User: The target is a CopC domain-containing protein from Gammaproteobacteria.

Target sequence: MSNRLLSKAALSAAILSIGIYSTAHAHSGGATLNPRGGNPSATALAAITCSKYTKLSEEPAKLIVQLRDISPPVEGLLLSVQIYKGTQAISITDPVSGDANYSPAVELNAGPGAYQVLLDKTAAGPRQFDLIWHCESAEGIHTETQINVRQFQ

Starting binder: MKLDKVIVVVEDEDGNVLAQKIPIKNAKKISKGIYAVDVKKPTKKDEIVSVLANLPKNAESVGKVRVPTVKYTDEDGDEYTLTFLYRYVR

Folding the sequences together gives this model.
């Protein structure tokens, strides 16, 4: 089967019926980082494990994460996310404090297994946030995704 | 984009973690590309260890950069894994 044919089928028919490309259907969660406000070093760390649903399912290739800051704007107080696995990492800082819009998606193509996702802040103050995450195969098909929160400050 | 901090994630053998943010300007350069970084232990937060890290030449790079990982064994024989992350701010 060619990649062009599979992509077309997934985009036109399979996308709508299975929700493969909808990040809203994958996984979401929210919390308040540093709710007491006094710790400029506050972080949250979660392990997100990408795996096959079954032995016959698509092999996961990447983790995709989006972040939004839903607290009131505070100049200089931004949320940042880092994703790492093995020797690979990617980082993005939401350029706008409290805009309630998702930042551009961040992805790390490091295959199956546990990705570490670290949230932090650029200054002191609480940040209420929403996070969307999901694992995908190389073809963009959602794979099994599990989360374990390791640290939350 | 500019690099503003190194984040060091220290993990012990029991899976306890501590993420620490170190301004890149506070890492002491020992030689070209080699920096001494002071880190706290996850469960003994008053204890600070200095470790050598090989930080990338192009610290302003983003995306899939090679992440240094350092193993450290303290005087009591306890092992720690240190992972260095680079935070960029626009």
């Amino acid at each position: 089967m060619s990649n062009r044919l599979l992509s077309k089928a997934a985009l036109s028919a399979a996308i709508l019926s299975i929700g493969i490309y909808s990040t809203a259907h994958a996984h979401s969660g929210g919390a308040t980082l540093n709710p007491r406000g006094g710790n400029p070093s506050a972080t949250a760390l979660a392990a997100i494990t990408c795996s096959k649903y079954t032995k016959l399912s698509e092999e996961p290739a990447k983790l995709i994460v989006q972040l939004r800051d839903i607290s009131p704007p505070v100049e200089g107080l931004l949320l940042s996310v880092q994703i790492y696995k093995g020797t690979q990492a990617i980082s993005i800082t939401d350029p706008v404090s409290g805009d309630a819009n998702y930042s551009p998606a961040v992805e790390l193509n490091a295959g199956p297994g546990a990705y570490q996702v670290l949230l932090d802040k650029t200054a002191a103050g609480p940040r209420q946030f929403d996070l969307i995450w999901h694992c995908e195969s190389a073809e963009g098909i959602h794979t099994e995704t599990q989360i374990n929160v390791r640290q939350f400050q | 984009m500019k690099l503003d901090k190194v984040i060091v994630v220290v993990e012990d053998e029991d899976g306890n973690v501590l993420a620490q943010k170190i301004p890149i300007k506070n890492a002491k350069k020992i030689s070209k590309g080699i920096y001494a970084v002071d880190v706290k232990k996850p469960t003994k937060k008053d204890e600070i260890v200095s470790v050598l890290a090989n930080l990338p030449k192009n610290a302003e790079s983003v995306g899939k950069v090679r992440v240094p990982t350092v193993k450290y064994t303290d005087e009591d024989g306890d092992e720690y894994t240190l992972t260095f992350l680079y935070r960029y701010v626009r």

All structures and binding outcomes here are computational predictions, not measurements. What does the first trial, p.Arg87Gln in the binder, do?

Advisor: It is predicted to bind better and becomes the reference, the design that further replacements build on. In binder strand 7, arginine forms a salt bridge with target Asp120 and contacts Lys121 and Thr122. The shorter, neutral glutamine hydrogen-bonds to target Ser91 instead.

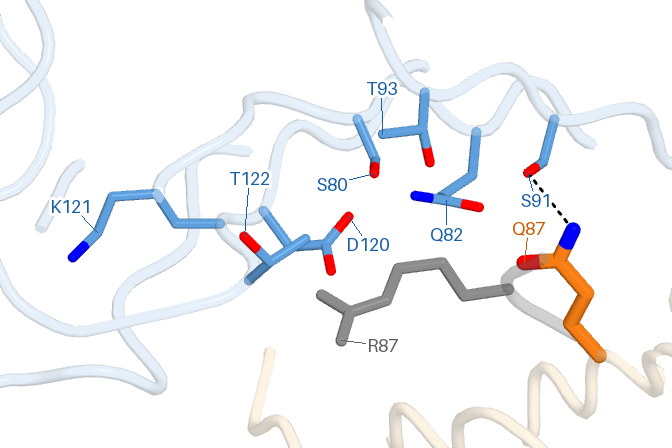
Replacement p.Arg87Gln, with the old side chain gray, the new one orange, and target residues including Ser91 and Asp120 blue. Each close-up shows one of several predicted models, with close polar atoms joined by dashes; the description keeps to bonds found in a majority of the models.

User: What about p.Lys21Arg in strand 2?

Advisor: Predicted affinity is lower. Lysine pairs with target Asp120 and contacts Ser41 and the Lys121 backbone. Arginine keeps the charge, but its complex cannot be modelled reliably, leaving the cause unclear.

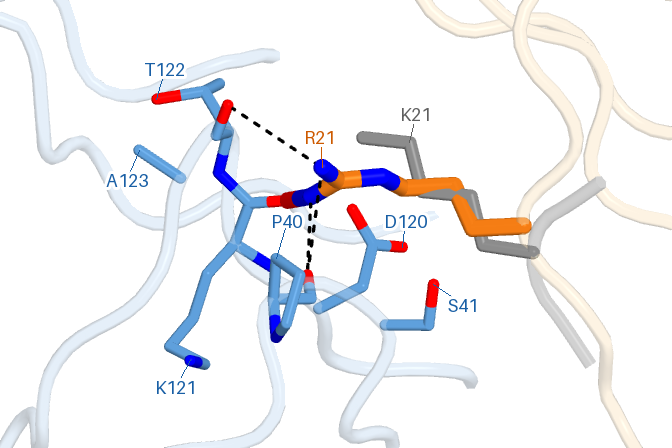
Replacement p.Lys21Arg near target Ser41 and Asp120.

User: And p.Tyr86His in strand 7?

Advisor: It is predicted to bind worse. Neither residue holds a steady contact with the target, so the effect may be indirect: binder Lys5 loses its links to target Ser80 and Asp120, although other contacts form.

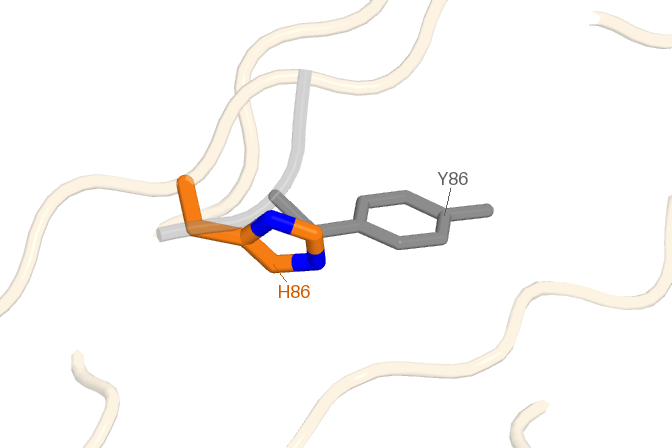
Replacement p.Tyr86His, with no target residue close enough to draw.

User: How does p.Val17Gly fare?

Advisor: Predicted affinity is far lower. Valine in strand 2 rests against target Leu45 and Arg150, while the glycine variant has no dependable placement. Removing the side chain probably costs packing and may loosen the strand.

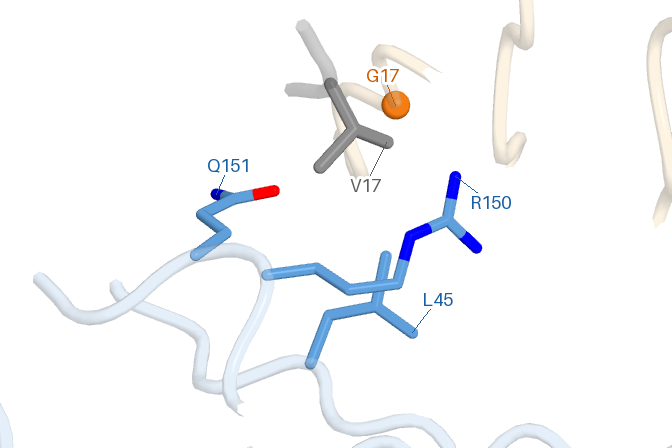
Replacement p.Val17Gly near target Leu45 and Arg150.

User: What happens with p.Lys5Arg in strand 1?

Advisor: The design is predicted to bind more weakly. Lysine hydrogen-bonds to target Ser80 and pairs with Asp120, whereas arginine bonds to the target's Lys121 backbone. Keeping a charge does not guarantee keeping its partners.

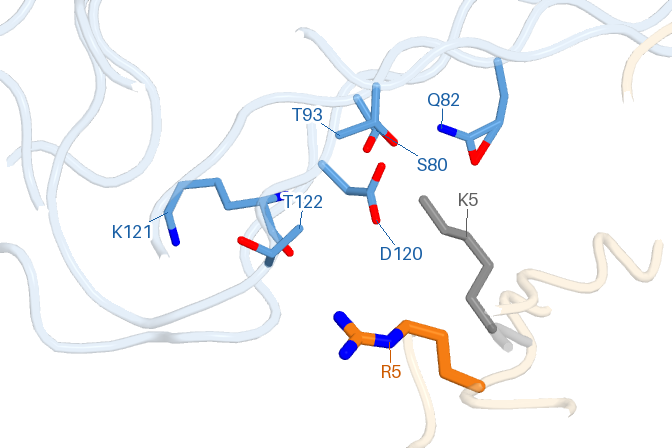
Replacement p.Lys5Arg near target Ser80, Asp120 and Lys121.

User: What if a trial combines p.Leu18Thr and p.Lys21Pro?

Advisor: The pair is predicted to bind more tightly, and both enter the reference. Binder position 18 only grazes the target either way. Proline trades lysine's salt bridge for packing against target Ser41, Thr43 and Asp120, while binder Lys5 now bonds to the backbone of target Pro40 and Lys121. Neither replacement can be credited alone.

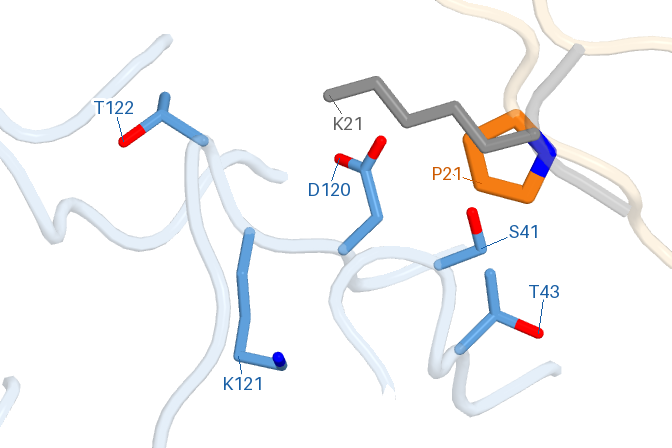
Replacement p.Lys21Pro near target Ser41, Thr43 and Asp120.

User: And p.Pro21Arg from there?

Advisor: It is predicted to bind far worse. Arginine loses proline's packing with target Thr43 and bonds to the backbone of Pro40 and Lys121, as binder Lys5 loses those bonds. The two positive side chains may compete for one site.

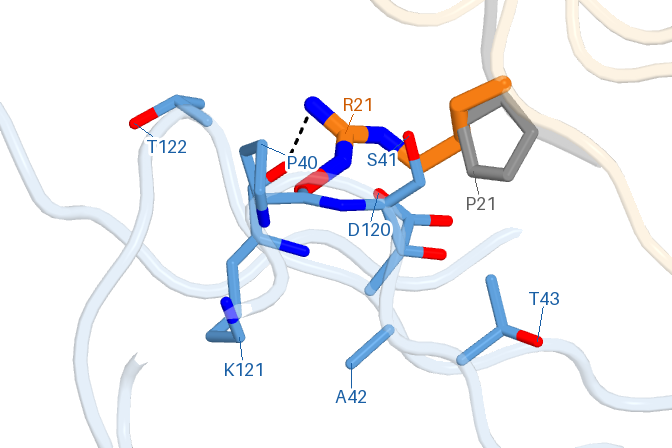
Replacement p.Pro21Arg near target Pro40, Thr43 and Lys121.

User: How about p.Lys5Ser with p.Gly15Asp?

Advisor: Predicted affinity is much lower. In the reference, Lys5 bonds to the target backbone and Gly15, in strand 2, brushes target Arg150. The variant yields no trustworthy arrangement, and either replacement could be responsible.

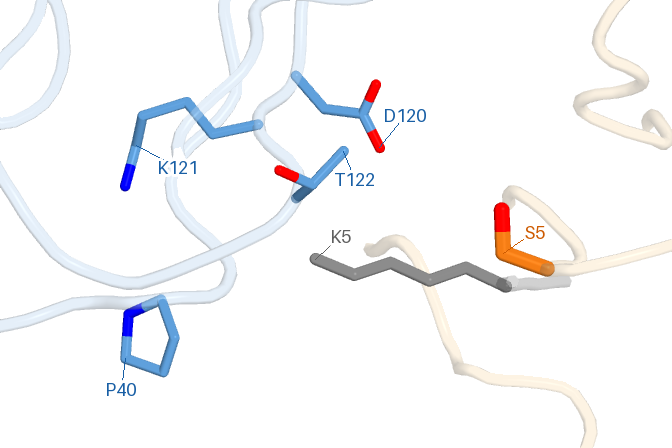
Replacement p.Lys5Ser, overlaid on the reference pose near target Pro40 and Lys121.

User: What does p.Val17Gln do?

Advisor: This variant is predicted to bind much more weakly. Glutamine only skims target Leu45 and Arg150, and binder Glu11 loses its salt bridge to that arginine. Together with the glycine trial, this suggests a need for a branched hydrophobic side chain.

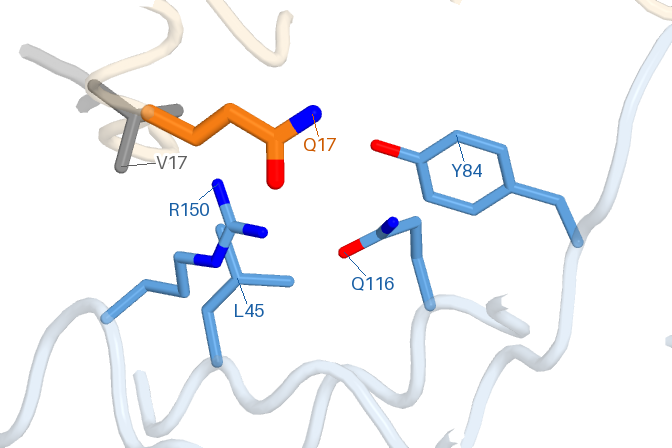
Replacement p.Val17Gln near target Leu45 and Arg150.

User: And p.Thr18Phe in strand 2?

Advisor: Predicted affinity is higher, so Phe18 joins the reference. Threonine hardly reaches target Gln151, while phenylalanine lies against it. The broad ring plausibly outweighs the lost packing between binder Ala19 and target Thr43.

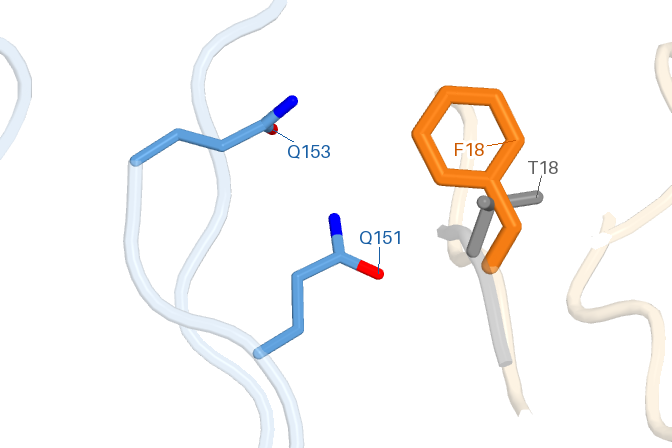
Replacement p.Thr18Phe near target Gln151 and Gln153.

User: What about p.Ser50Thr in strand 5?

Advisor: Predicted affinity is essentially unchanged, and the reference keeps serine. Neither side chain consistently meets the target.

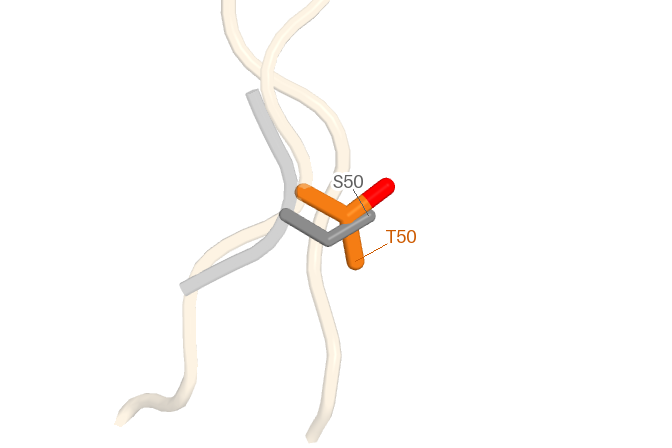
Replacement p.Ser50Thr, with no target residue close enough to draw.

User: How does p.Ile7Thr in strand 1 fare?

Advisor: It is predicted to bind far worse. Isoleucine nestles against target Gln82 and Leu118, which the smaller, polar threonine scarcely reaches. Lost hydrophobic packing is the likely cost.

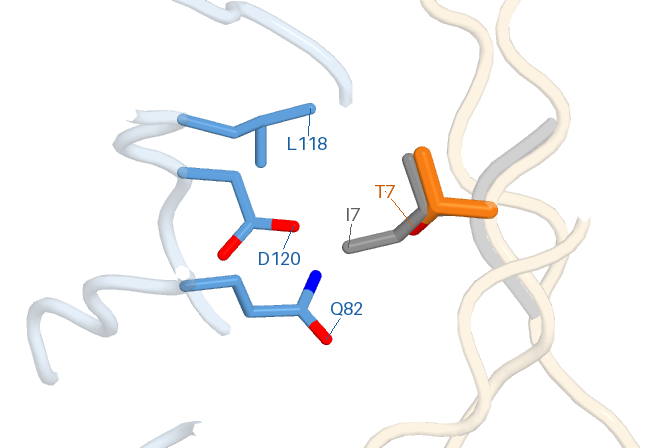
Replacement p.Ile7Thr near target Gln82 and Leu118.

User: And p.Leu85Lys in strand 7?

Advisor: Predicted affinity falls sharply. Leucine sits against target Gln82 and Tyr84, but lysine makes no lasting contact, and the binder shifts position. A charged tip seems ill suited to this partly aromatic surface.

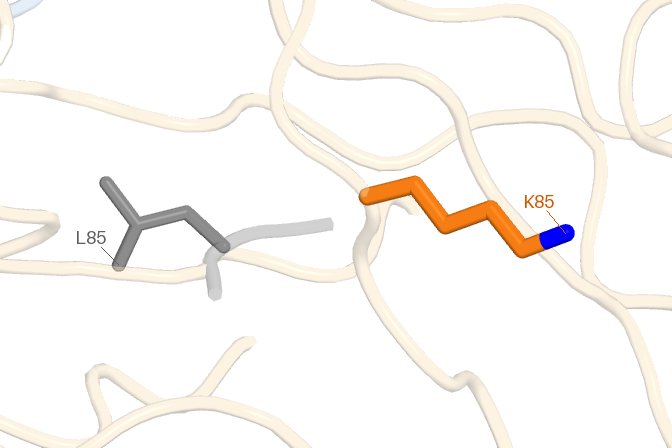
Replacement p.Leu85Lys, with the old binder overlaid on the new pose and no target residue close enough to draw.

User: What comes of p.Glu11Pro in strand 1?

Advisor: The binder is predicted to bind far more weakly. The salt bridge to target Arg150 disappears, as do that arginine's contacts with binder Gly15 and Val17. Proline removes the charge and, lacking a backbone amide hydrogen, may also disturb the strand.

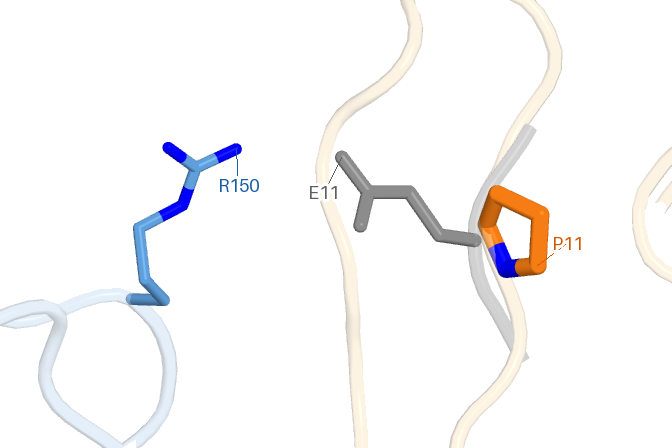
Replacement p.Glu11Pro near target Arg150.

User: What about p.Lys5Met?

Advisor: It is predicted to bind better and is carried into the reference. Methionine exchanges lysine's bonds to the target's Pro40 and Lys121 backbone for packing against Thr122. Binder Ala19, Tyr86 and Gln87 gain hydrogen bonds to target Thr43, Ser91 and Asp120, respectively, so some of the benefit may be indirect.

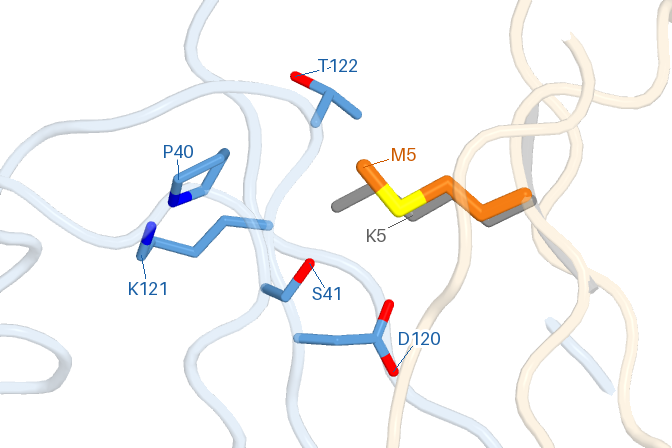
Replacement p.Lys5Met near target Pro40, Lys121 and Thr122.

User: And p.Val17Ile with p.Pro68Ser?

Advisor: Together they are predicted to bind worse. Isoleucine keeps valine's contacts with target Leu45 and Arg150, and binder loop position 68 has no stable target contact either way. However, the binder shifts, and its Met5, Ile7 and Val9 lose packing against target Thr122, Gln82 and Tyr84.

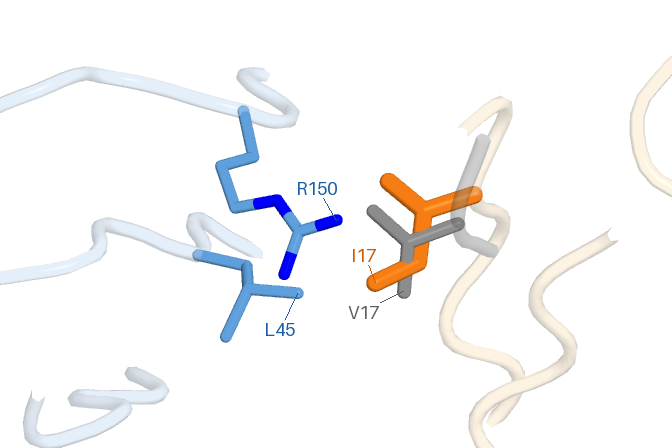
Replacement p.Val17Ile in the paired trial, near target Leu45 and Arg150.

User: What does p.Val17Ile do alone?

Advisor: Predicted affinity is about the same, so the reference stands. Isoleucine again rests on target Leu45 and Arg150. This suggests that the preceding loss comes from p.Pro68Ser or from the combination.

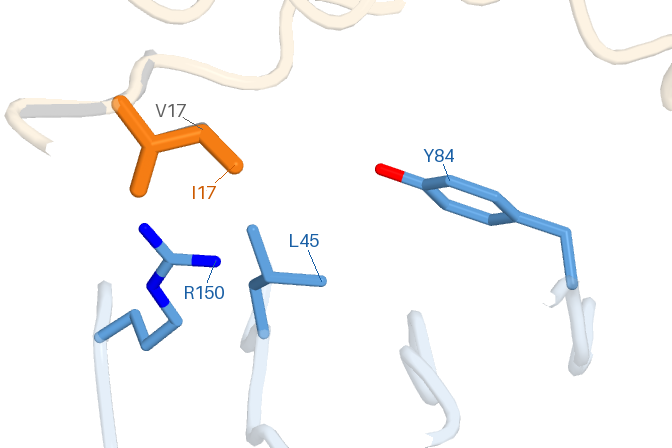
Replacement p.Val17Ile alone, near target Leu45, Tyr84 and Arg150.

User: Which design is best overall?

Advisor: The current reference, which is predicted to bind far better than the start. Relative to that sequence, it carries p.Lys5Met, p.Leu18Phe, p.Lys21Pro and p.Arg87Gln.

Final binder: MKLDMVIVVVEDEDGNVFAQPIPIKNAKKISKGIYAVDVKKPTKKDEIVSVLANLPKNAESVGKVRVPTVKYTDEDGDEYTLTFLYQYVR

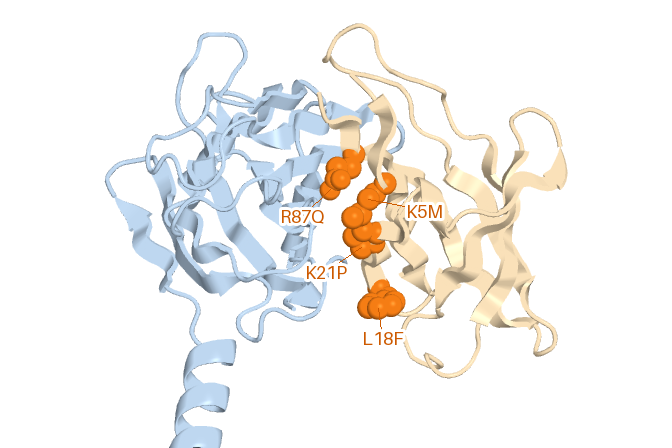
The final complex, with the target pale blue, the binder pale orange, and side chains that differ from the start as orange spheres.

User: What does this target want from a binder?

Advisor: The predictions favor hydrophobic side chains against the target's strands: binder Ile7 on target Gln82 and Leu118, binder Leu85 on target Gln82 and Tyr84, and valine or isoleucine at binder position 17 on target Leu45 and Arg150. They also favor keeping binder Glu11 paired with that arginine.

Around these, the preferred binder residues are methionine at 5, aromatic phenylalanine at 18, neutral glutamine at 87 and compact proline at 21, though proline's advantage over lysine is never isolated. The backbones of binder loop residues Val65 and Val67 bond to those of target Ala89 and Thr87, but no trial replaces them.

The predictions argue against glycine or glutamine at binder position 17, threonine at 7, lysine at 85, proline at 11, histidine at 86, and arginine at 5 or 21.